Interviewer: The target is a bacterial transposase IS200-like domain-containing protein: MPSVRISKELASGIYYLTFTVRNWYYIFDRHNRFQILADSLKYCQKNKGVKIYAYVFMINHLHLIASGYDMIGFVRDFKRHTSKEMQNNIIATELGVLRLFDLGNGKYEFWSRTNMPKMIESEEYIIQKINYVHANPVRRQYVKKPEDWMWSSANPDSDIVIEPLVL

The starting binder is an antibody Fv: VH: EVQLVESGGGLVQPGGSLRLSCAASGFTISYSEIHWVRQAPGKGLEWVASILITLNVRSYADSVKGRFTISADTSKNTAYLQMNSLRAEDTAVYYCARAGGPSGPGEFFAYWGQGTLVTVSS VL: DIQMTQSPSSLSASVGDRVTITCRASQSIIDGVAWYQQKPGKAPKLLIYSDDNLQSGVPSRFSGSRSGTDFTLTISSLQPEDFATYYCQQSETGLITFGQGTKVEIK

Structure prediction before any mutation:
């Protein structure tokens, strides 16, 4: 089972989530890997009741501001599905990289363990975290403006459905 | 098995230059972010520079901008810190570090080298 | 840049004491703070990442927390091997900033 620590009594509400590649390896920026993340999120929006208020895909991690009726199940299923899809992609495109995720027993671990989603407890915090999420590619010098990063809710051409905030 | 080994430290006169090396093993620097952190004798830690190798994005502390250049040679699995126009206040142990860890995410350092001493003195 | 103001600069404590070290950020931090232990002549060792996550191999007597811009490292029952200097660290602005350090002496 994943080691994500979402309390059952905190499974509802708006959460700030970070998913990080094992050992912080920078791997999403090639071979259409960002699209694997996007497709899995869209599936979860349609089939698992997940509402996404903001997102950004960095090269070795992603941030989400999201809610849903079963956030524990969402986190588990998203990590499991994307891990399998990333492994298949790496096998087909960069087989030598697969060893970076090898546990040594025929099993692979793509995502690092996390003990964090953090529930956002105020509307002021939601706005601050959205602004932080959107600024992340600029801070990392991937782009000069938040809207220029294709893999962000700050980009007007984002095809992931963004839930409006009424504040 | 992740290891970082710094080399190239030594005694240099003010205004001089040195190039530090950070040889990595147990991982491939091509998929990593490498940092230099220094510590003056008896003082705290000071971040110096970083390189995100896949995008060749480089960042520097204000105290070293224009004088230091971080780079990498992926064929040798080695990062470098070229230090020019050295000053007495650059005297420190220089560590290289890799962001992240085997069980941990984020922009923090689970892996450090042993450090190499740079002394800038007449 | 975000300054990290660490307090106290030094402290003395007895084995078994609860020790608390605080780091205050000059601005809001979303990605959290890391904590390091450094013994003389050694490289820093990561203890805590993202405020409250314990690094693998670190004893459970170490914990981290946050309240606003105040970040806290707690050692619930100080041991002789905990004699060291402790640093907090942030990376919120894309540049890394460390606190000034807290020297913990066992007495």
């Amino acid at each position: 089972m994943p080691s994500v620590r979402i309390s059952k009594e905190l499974a509802s509400g708006i959460y700030y989530l970070t998913f990080t590649v094992r050992n912080w390896y920078y791997i999403f920026d090639r071979h259409n890997r960002f699209q694997i993340l996007a497709d899995s999120l869209k599936y979860c929006q349609k089939n698992k009741g997940v509402k996404i208020y903001a997102y950004v895909f960095m090269i070795n991690h992603l941030h989400l501001i999201a809610s849903g009726y079963d956030m524990i199940g969402f986190v588990r299923d998203f990590k499991r599905h994307t891990s399998k899809e990333m492994q298949n992609n790496i096998i087909a495109t960069e087989l030598g990289v697969l060893r970076l995720f090898d546990l040594g027993n025929g099993k692979y671990e793509f995502w690092s363990r996390t003990n964090m989603p953090k529930m956002i407890e105020s509307e002021e915090y939601i706005i601050q975290k959205i602004n932080y999420v959107h600024a992340n590619p600029v801070r990392r010098q991937y782009v000069k403006k938040p809207e220029d990063w294709m893999w962000s809710s700050a980009n007007p051409d984002s095809d992931i459905v963004i839930e409006p905030l009424v504040l | 098995e992740v290891q970082l080994v710094e080399s190239g430290g030594g005694l240099v006169q003010p205004g001089g230059s040195l190039r530090l090396s950070c040889a990595a093993s147990g991982f491939t620097i091509s998929y990593s972010e490498i940092h230099w952190v220094r510590q003056a004798p008896g003082k705290g830690l000071e971040w110096v520079a970083s390189i995100l190798i896949t995008l060749n994005v480089r960042s520097y502390a204000d105290s070293v901008k224009g004088r230091f250049t971080i780079s990498a040679d992926t064929s040798k699995n080695t990062a470098y810190l070229q230090m020019n126009s050295l000053r007495a206040e650059d005297t420190a142990v220089y560590y290289c570090a890799r962001a992240g860890g085997p069980s941990g995410p984020g922009e923090f350092f689970a892996y450090w080298g042993q450090g190499t001493l740079v002394t800038v003195s007449s | 840049d975000i300054q990290m103001t660490q307090s106290p600069s030094s402290l003395s404590a007895s084995v078994g004491d609860r020790v608390t070290i605080t780091c205050r950020a000059s601005q809001s931090i979303i990605d959290g703070v890391a904590w390091y232990q450094q013994k003389p002549g050694k490289a820093p060792k990561l203890l805590i990442y993202s405020d409250d996550n314990l690094q693998s191999g670190v004893p459970s007597r170490f914990s981290g927390s946050r309240s606003g811009t105040d970040f806290t490292l707690t050692i619930s029952s100080l041991q002789p091997e905990d004699f060291a200097t402790y640093y907090c660290q942030q990376s919120e602005t894309g540049l890394i900033t460390f606190g000034q350090g807290t020297k913990v002496e066992i007495k």

Where is the site?

Designer: It spans target loops around Trp24 and Gln141, the helix carrying Tyr132, and nearby strands. Binder residues are marked HC or LC for heavy or light chain, numbered sequentially along each; unmarked residues are the target's. Every structure and outcome here is computed, not measured.

Interviewer: What does LC Asp52 to Leu do, in CDR-L2?

Designer: The starting antibody has no reliable placement, so the aspartate has no known partner. The design comes out behind in the prediction. Its placement is also uncertain, leaving no contacts to explain why.

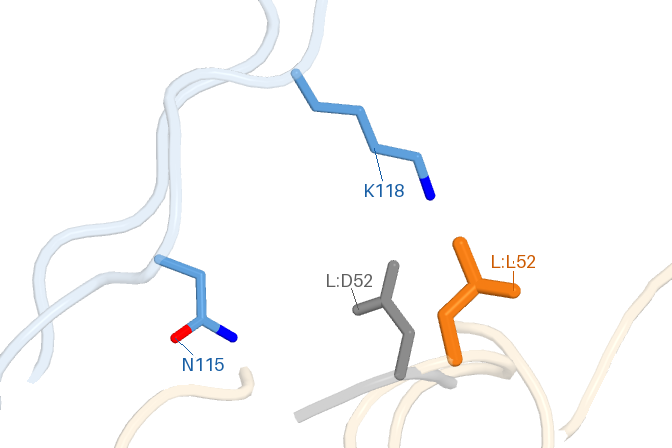
LC Asp52 to Leu near Asn115 and Lys118, with the old side chain gray, the new one orange and target residues blue. Each close-up shows one of several predicted models, with close polar atoms joined by dashes; the text follows the consensus of the predictions, so the two can differ.

Interviewer: And HC Tyr31 to Ser, in CDR-H1?

Designer: The tyrosine's partners are likewise unknown. This mutation underperforms in silico. Removing the ring may cost useful surface, but the docking remains too doubtful to tell.

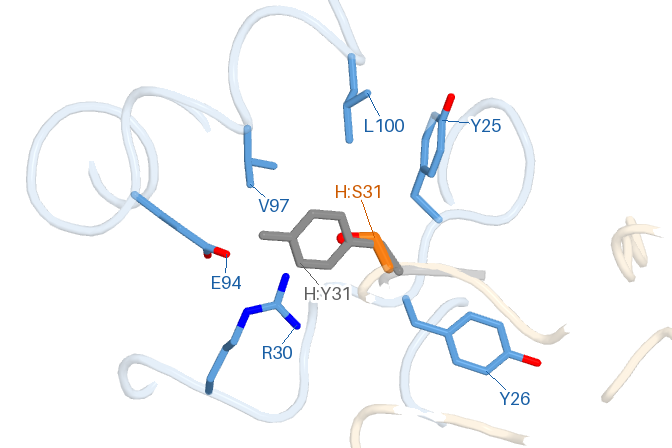
HC Tyr31 to Ser, with Tyr25, Tyr26, Arg30 and Glu94.

Interviewer: How about HC Pro105 to Val, in CDR-H3?

Designer: The proline has no dependable contacts either. Valine is predicted to boost binding, and this design becomes the incumbent. The antibody now settles with the valine against Thr18, perhaps because removing proline's ring frees the loop backbone.

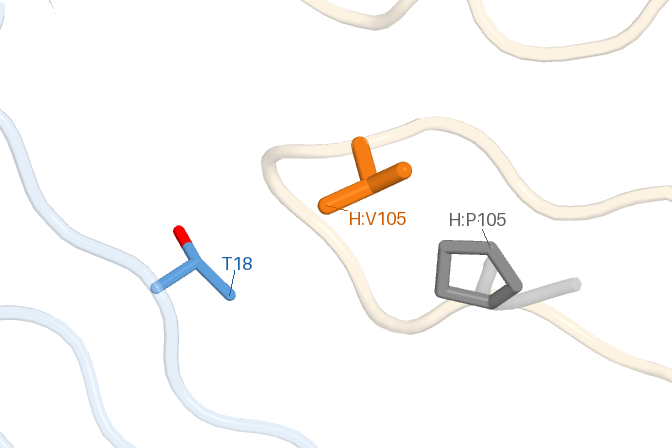
HC Pro105 to Val beside Thr18, with the old binder overlaid on the new pose.

Interviewer: What happens with LC Ile30 to Tyr?

Designer: This CDR-L1 isoleucine rests against Gln128 and Tyr132. The design falls behind the incumbent in the prediction. Its placement becomes unreliable, possibly because a long aromatic fits poorly against that helix.

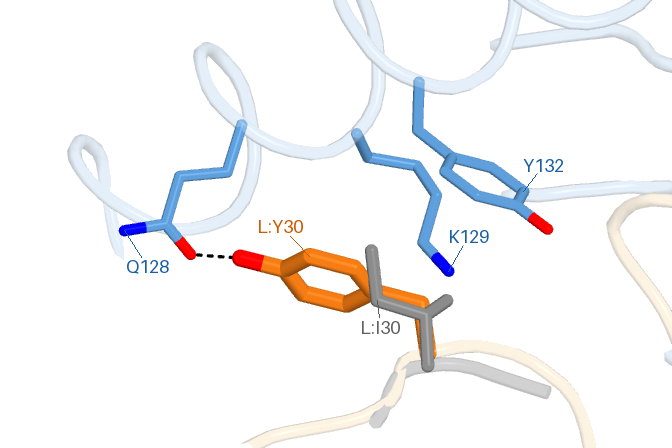
LC Ile30 to Tyr, with Gln128, Lys129 and Tyr132.

Interviewer: Take HC Leu55 to Arg together with HC Ser103 to Asp.

Designer: The leucine, in CDR-H2, contacts Ile59 and Tyr142; the serine, in CDR-H3, has a backbone hydrogen bond to His63. The pair strongly outperforms in silico and is carried forward. The antibody repositions, with HC Arg55 forming a salt bridge to Asp29 while still touching Ile59, and HC Asp103 forming one to Arg113. HC Glu33 also gains a hydrogen bond to Tyr26. Complementary charges probably help, though neither mutation can take sole credit.

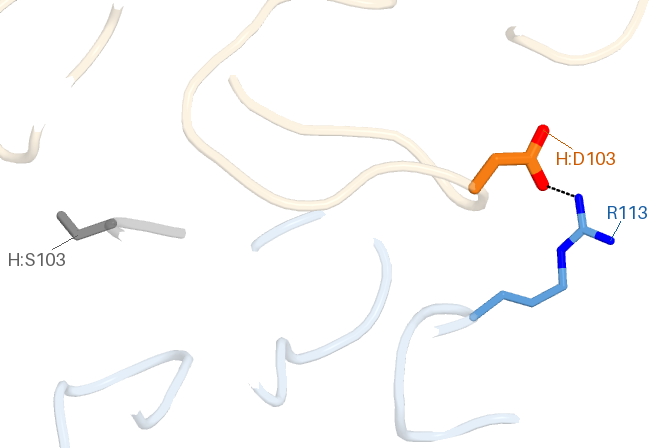
HC Ser103 to Asp beside Arg113, with the old binder overlaid on the new pose.

Interviewer: What about HC Arg98 to Lys?

Designer: At the base of CDR-H3, the arginine lies against Asn23 and hydrogen-bonds to it. Lysine is predicted to diminish binding sharply. It keeps only a bond to Asn23's backbone, a modest change that doesn't fully explain the drop.

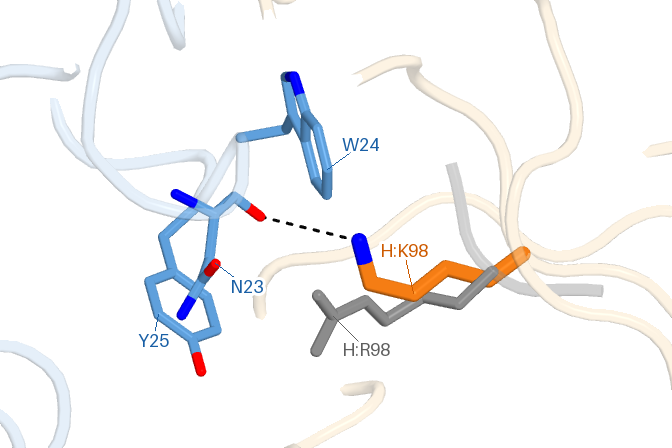
HC Arg98 to Lys, with Asn23, Trp24 and Tyr25.

Interviewer: Suppose HC Gly101 to Lys comes with LC Glu92 to Asp.

Designer: The glycine grazes Asn23 and Ser112, while the CDR-L3 glutamate leans on Tyr132 and hydrogen-bonds to it. This design comes out far behind in the prediction. The new residues make backbone hydrogen bonds, lysine to Trp24 and aspartate to Arg139, but LC Asp92 misses Tyr132 and HC Ala99 leaves Trp24. Either the added bulk or the shorter acid could be responsible.

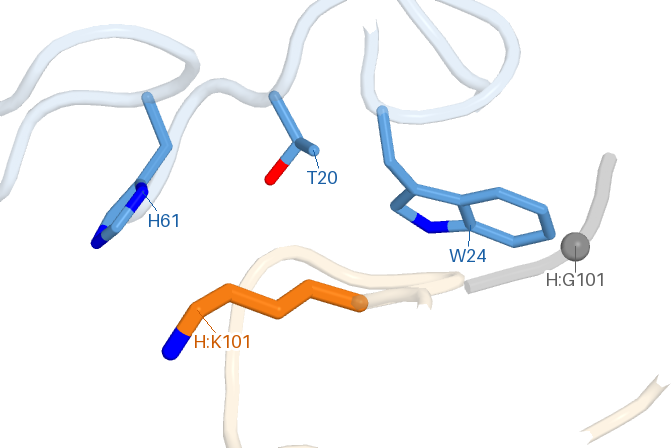
HC Gly101 to Lys near Thr20, Trp24 and His61, with the old binder overlaid on the new pose.

Interviewer: And HC Phe27 to Tyr with HC Gly106 to Ala?

Designer: The phenylalanine only brushes Tyr25, and the glycine Trp24. Together the mutations underperform by a wide margin in silico. The tyrosine adds no contact, the alanine has no steady partner, and the antibody moves, loosening its hold on Asn23 and Trp24. CDR-H3 may need glycine's flexibility, but that mutation isn't isolated.

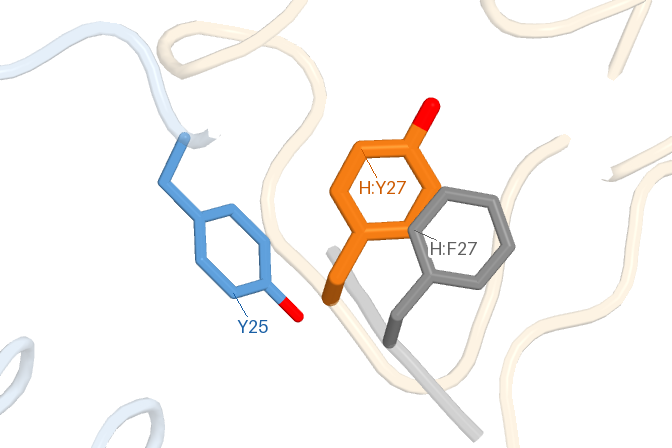
HC Phe27 to Tyr beside Tyr25.

Interviewer: How do HC Glu33 to Met and HC Thr54 to Pro fare?

Designer: The glutamate touches Trp24 and Tyr26, hydrogen-bonds to the latter and pairs with Arg140; the threonine just skims Tyr26. The prediction puts this design well behind. Methionine retains only packing against Tyr26, and proline remains peripheral. Losing the acid's polar bonds is a plausible cause, although proline might also strain CDR-H2.

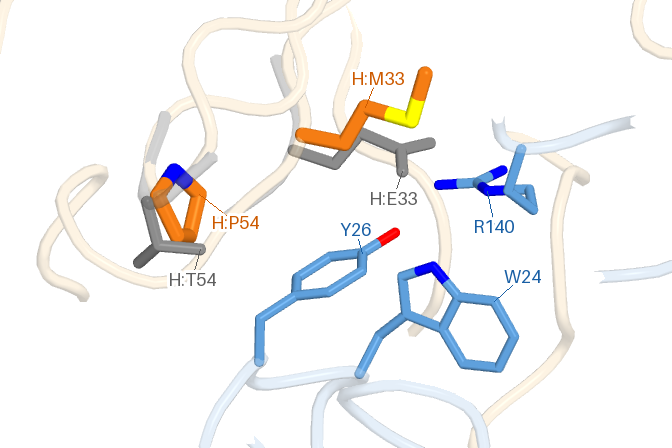
HC Glu33 to Met and HC Thr54 to Pro, with Trp24, Tyr26 and Arg140.

Interviewer: What of HC Asp103 to Trp plus HC Tyr111 to His?

Designer: The aspartate bridges to Arg113, and the tyrosine lightly touches Asn23. The combination is predicted to diminish binding greatly. Tryptophan lies against Arg139 and Arg140 and makes a backbone hydrogen bond to His61, while histidine finds no lasting partner. The antibody shifts, breaking the bonds from HC Glu33 to Tyr26 and HC Arg98 to Asn23. The new packing apparently cannot repay those losses.

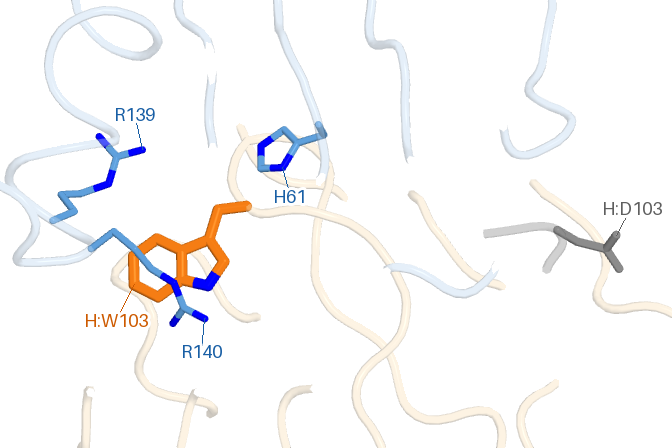
HC Asp103 to Trp near His61, Arg139 and Arg140, with the old binder overlaid on the new pose.

Interviewer: Consider HC Val57 to Ile, in CDR-H2.

Designer: Valine sits against Gln141. Isoleucine comes out ahead in the prediction and joins the incumbent. It reaches Tyr142 as well, so the extra carbon probably improves the fit, even though HC Gly104 loses a backbone hydrogen bond to Ser112.

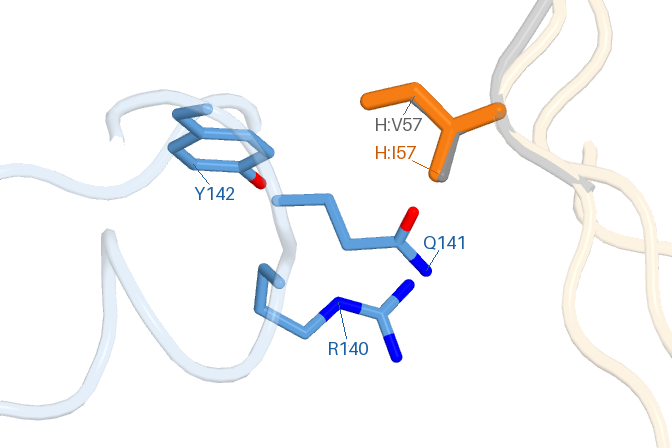
HC Val57 to Ile, with Arg140, Gln141 and Tyr142.

Interviewer: What if HC Arg98 to Lys accompanies LC Glu92 to Ser?

Designer: The arginine still holds Asn23, and the glutamate Tyr132. In silico, the pair underperforms heavily. Lysine bonds to Asn23's backbone and touches Tyr25, but serine has no stable contact. The antibody moves, and LC Ser28 loses its hydrogen bond to Gln128. Serine may be too short for Tyr132, though this design alone cannot separate the mutations.

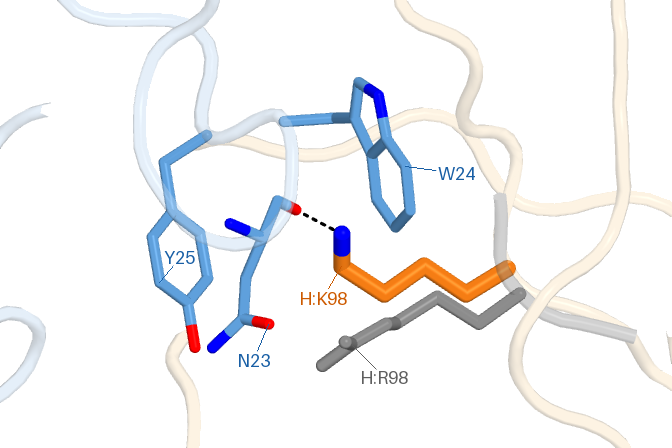
HC Arg98 to Lys, shown with Asn23, Trp24 and Tyr25.

Interviewer: How does LC Ile30 to Tyr behave in this incumbent?

Designer: The isoleucine now nestles among Tyr16, Gln128 and Tyr132. The mutation is predicted to diminish binding substantially. Tyrosine keeps only Tyr132, LC Asp31 and LC Glu92 stop packing against that ring, and LC Ser28 releases Gln128. The larger side chain seems to disrupt its neighbours' fit.

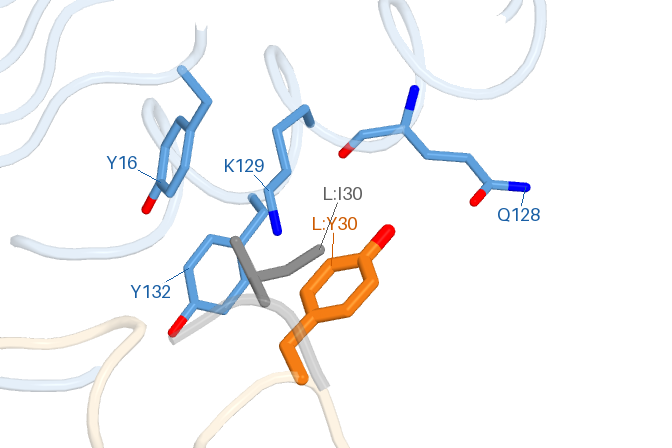
LC Ile30 to Tyr, with Tyr16, Gln128, Lys129 and Tyr132.

Interviewer: And HC Arg98 to Lys alone, on this background?

Designer: It replaces the same contact and hydrogen bond with Asn23. The design comes out level in the prediction, so the incumbent stays. Lysine again meets Asn23's backbone and Tyr25, while HC Tyr111 gains a bond to Asn23. The contacts don't clearly explain why lysine is tolerated now, but the result points to LC Ser92 as the likelier problem in the earlier pair.

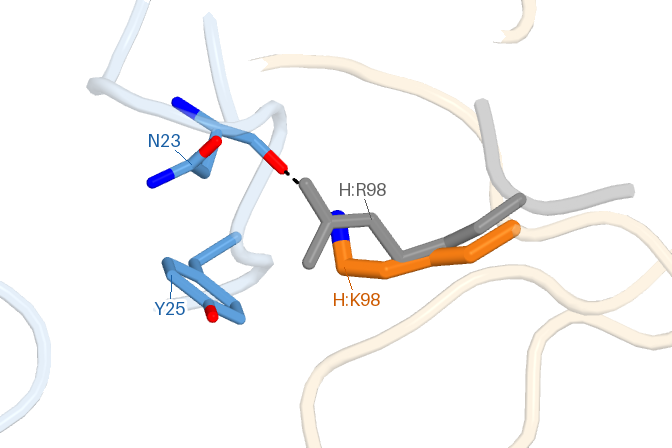
HC Arg98 to Lys, with Asn23 and Tyr25.

Interviewer: What about HC Arg98 to Lys with LC Asp31 to Glu?

Designer: The arginine engages Asn23; the CDR-L1 aspartate hydrogen-bonds to Tyr16 and Tyr132 and rests on the latter. Predicted binding is essentially unchanged, and neither mutation is kept. Lysine makes the same contacts as before, and glutamate retains Tyr132 but drops Tyr16, suggesting that bond is dispensable here.

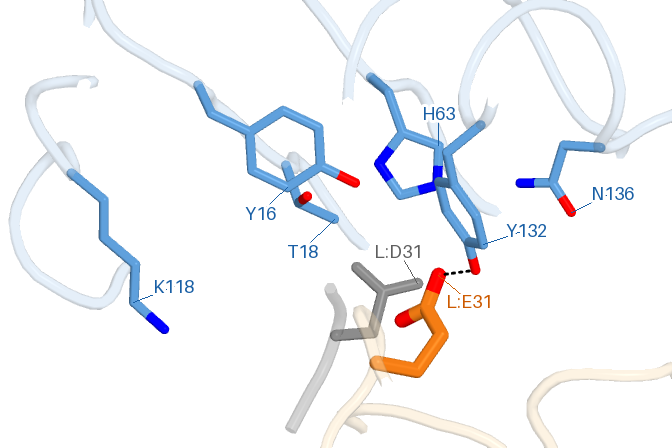
LC Asp31 to Glu, with Tyr16, His63, Lys118 and Tyr132.

Interviewer: How does HC Asp103 to Ile turn out?

Designer: In this incumbent, the aspartate makes a backbone hydrogen bond to Thr114. Isoleucine lands far behind in the prediction. It contacts Asn136 and Arg140, with backbone bonds to His61 and His63, but the antibody repositions and loses hydrogen bonds to Tyr26 and Gln128. As with tryptophan, a hydrophobic side chain seems to draw the loop elsewhere at the expense of established contacts.

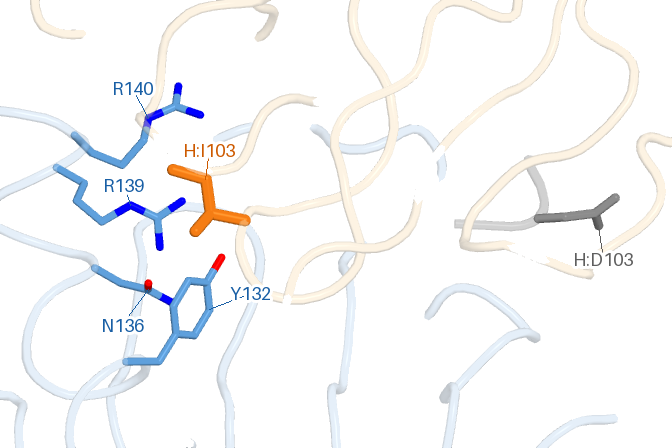
HC Asp103 to Ile near Tyr132, Asn136, Arg139 and Arg140, with the old binder overlaid on the new pose.

Interviewer: Which design is best overall?

Designer: The one combining HC Pro105 to Val, HC Leu55 to Arg, HC Ser103 to Asp and HC Val57 to Ile. It far outperforms the start in silico, with a confidently modelled interface.

Its sequence is: VH: EVQLVESGGGLVQPGGSLRLSCAASGFTISYSEIHWVRQAPGKGLEWVASILITRNIRSYADSVKGRFTISADTSKNTAYLQMNSLRAEDTAVYYCARAGGPDGVGEFFAYWGQGTLVTVSS VL: DIQMTQSPSSLSASVGDRVTITCRASQSIIDGVAWYQQKPGKAPKLLIYSDDNLQSGVPSRFSGSRSGTDFTLTISSLQPEDFATYYCQQSETGLITFGQGTKVEIK

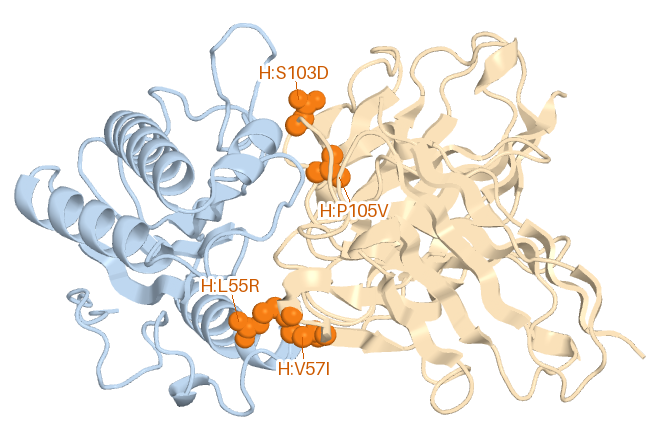
The whole final complex, with the target pale blue, the binder pale orange and side chains that differ from the start as orange spheres.

Interviewer: What does this target want from a binder?

Designer: The predictions favor complementary charges: HC Arg55 facing Asp29, and HC Glu33 and HC Glu107 facing Arg140. They favor branched aliphatic side chains at HC 57, against Gln141 and Tyr142, at LC 30, beside Tyr132, and at HC 105. HC Tyr31 supplies an aromatic ring against Tyr25, Val97 and Leu100, and HC 103 suits a small polar residue such as aspartate.

Tyr132 is a hub, hydrogen-bonded by LC Asp31, LC Glu92 and LC Thr93; either acid serves at LC 31. Arginine is the safer partner for Asn23 at HC 98, since lysine's tolerance depends on context.

The predictions argue against tyrosine at LC 30 and bulky hydrophobes at HC 103. Less certainly, because those mutations come in pairs, they also discourage shortening LC Glu92, removing HC Glu33's charge, or replacing HC Gly101 and HC Gly106.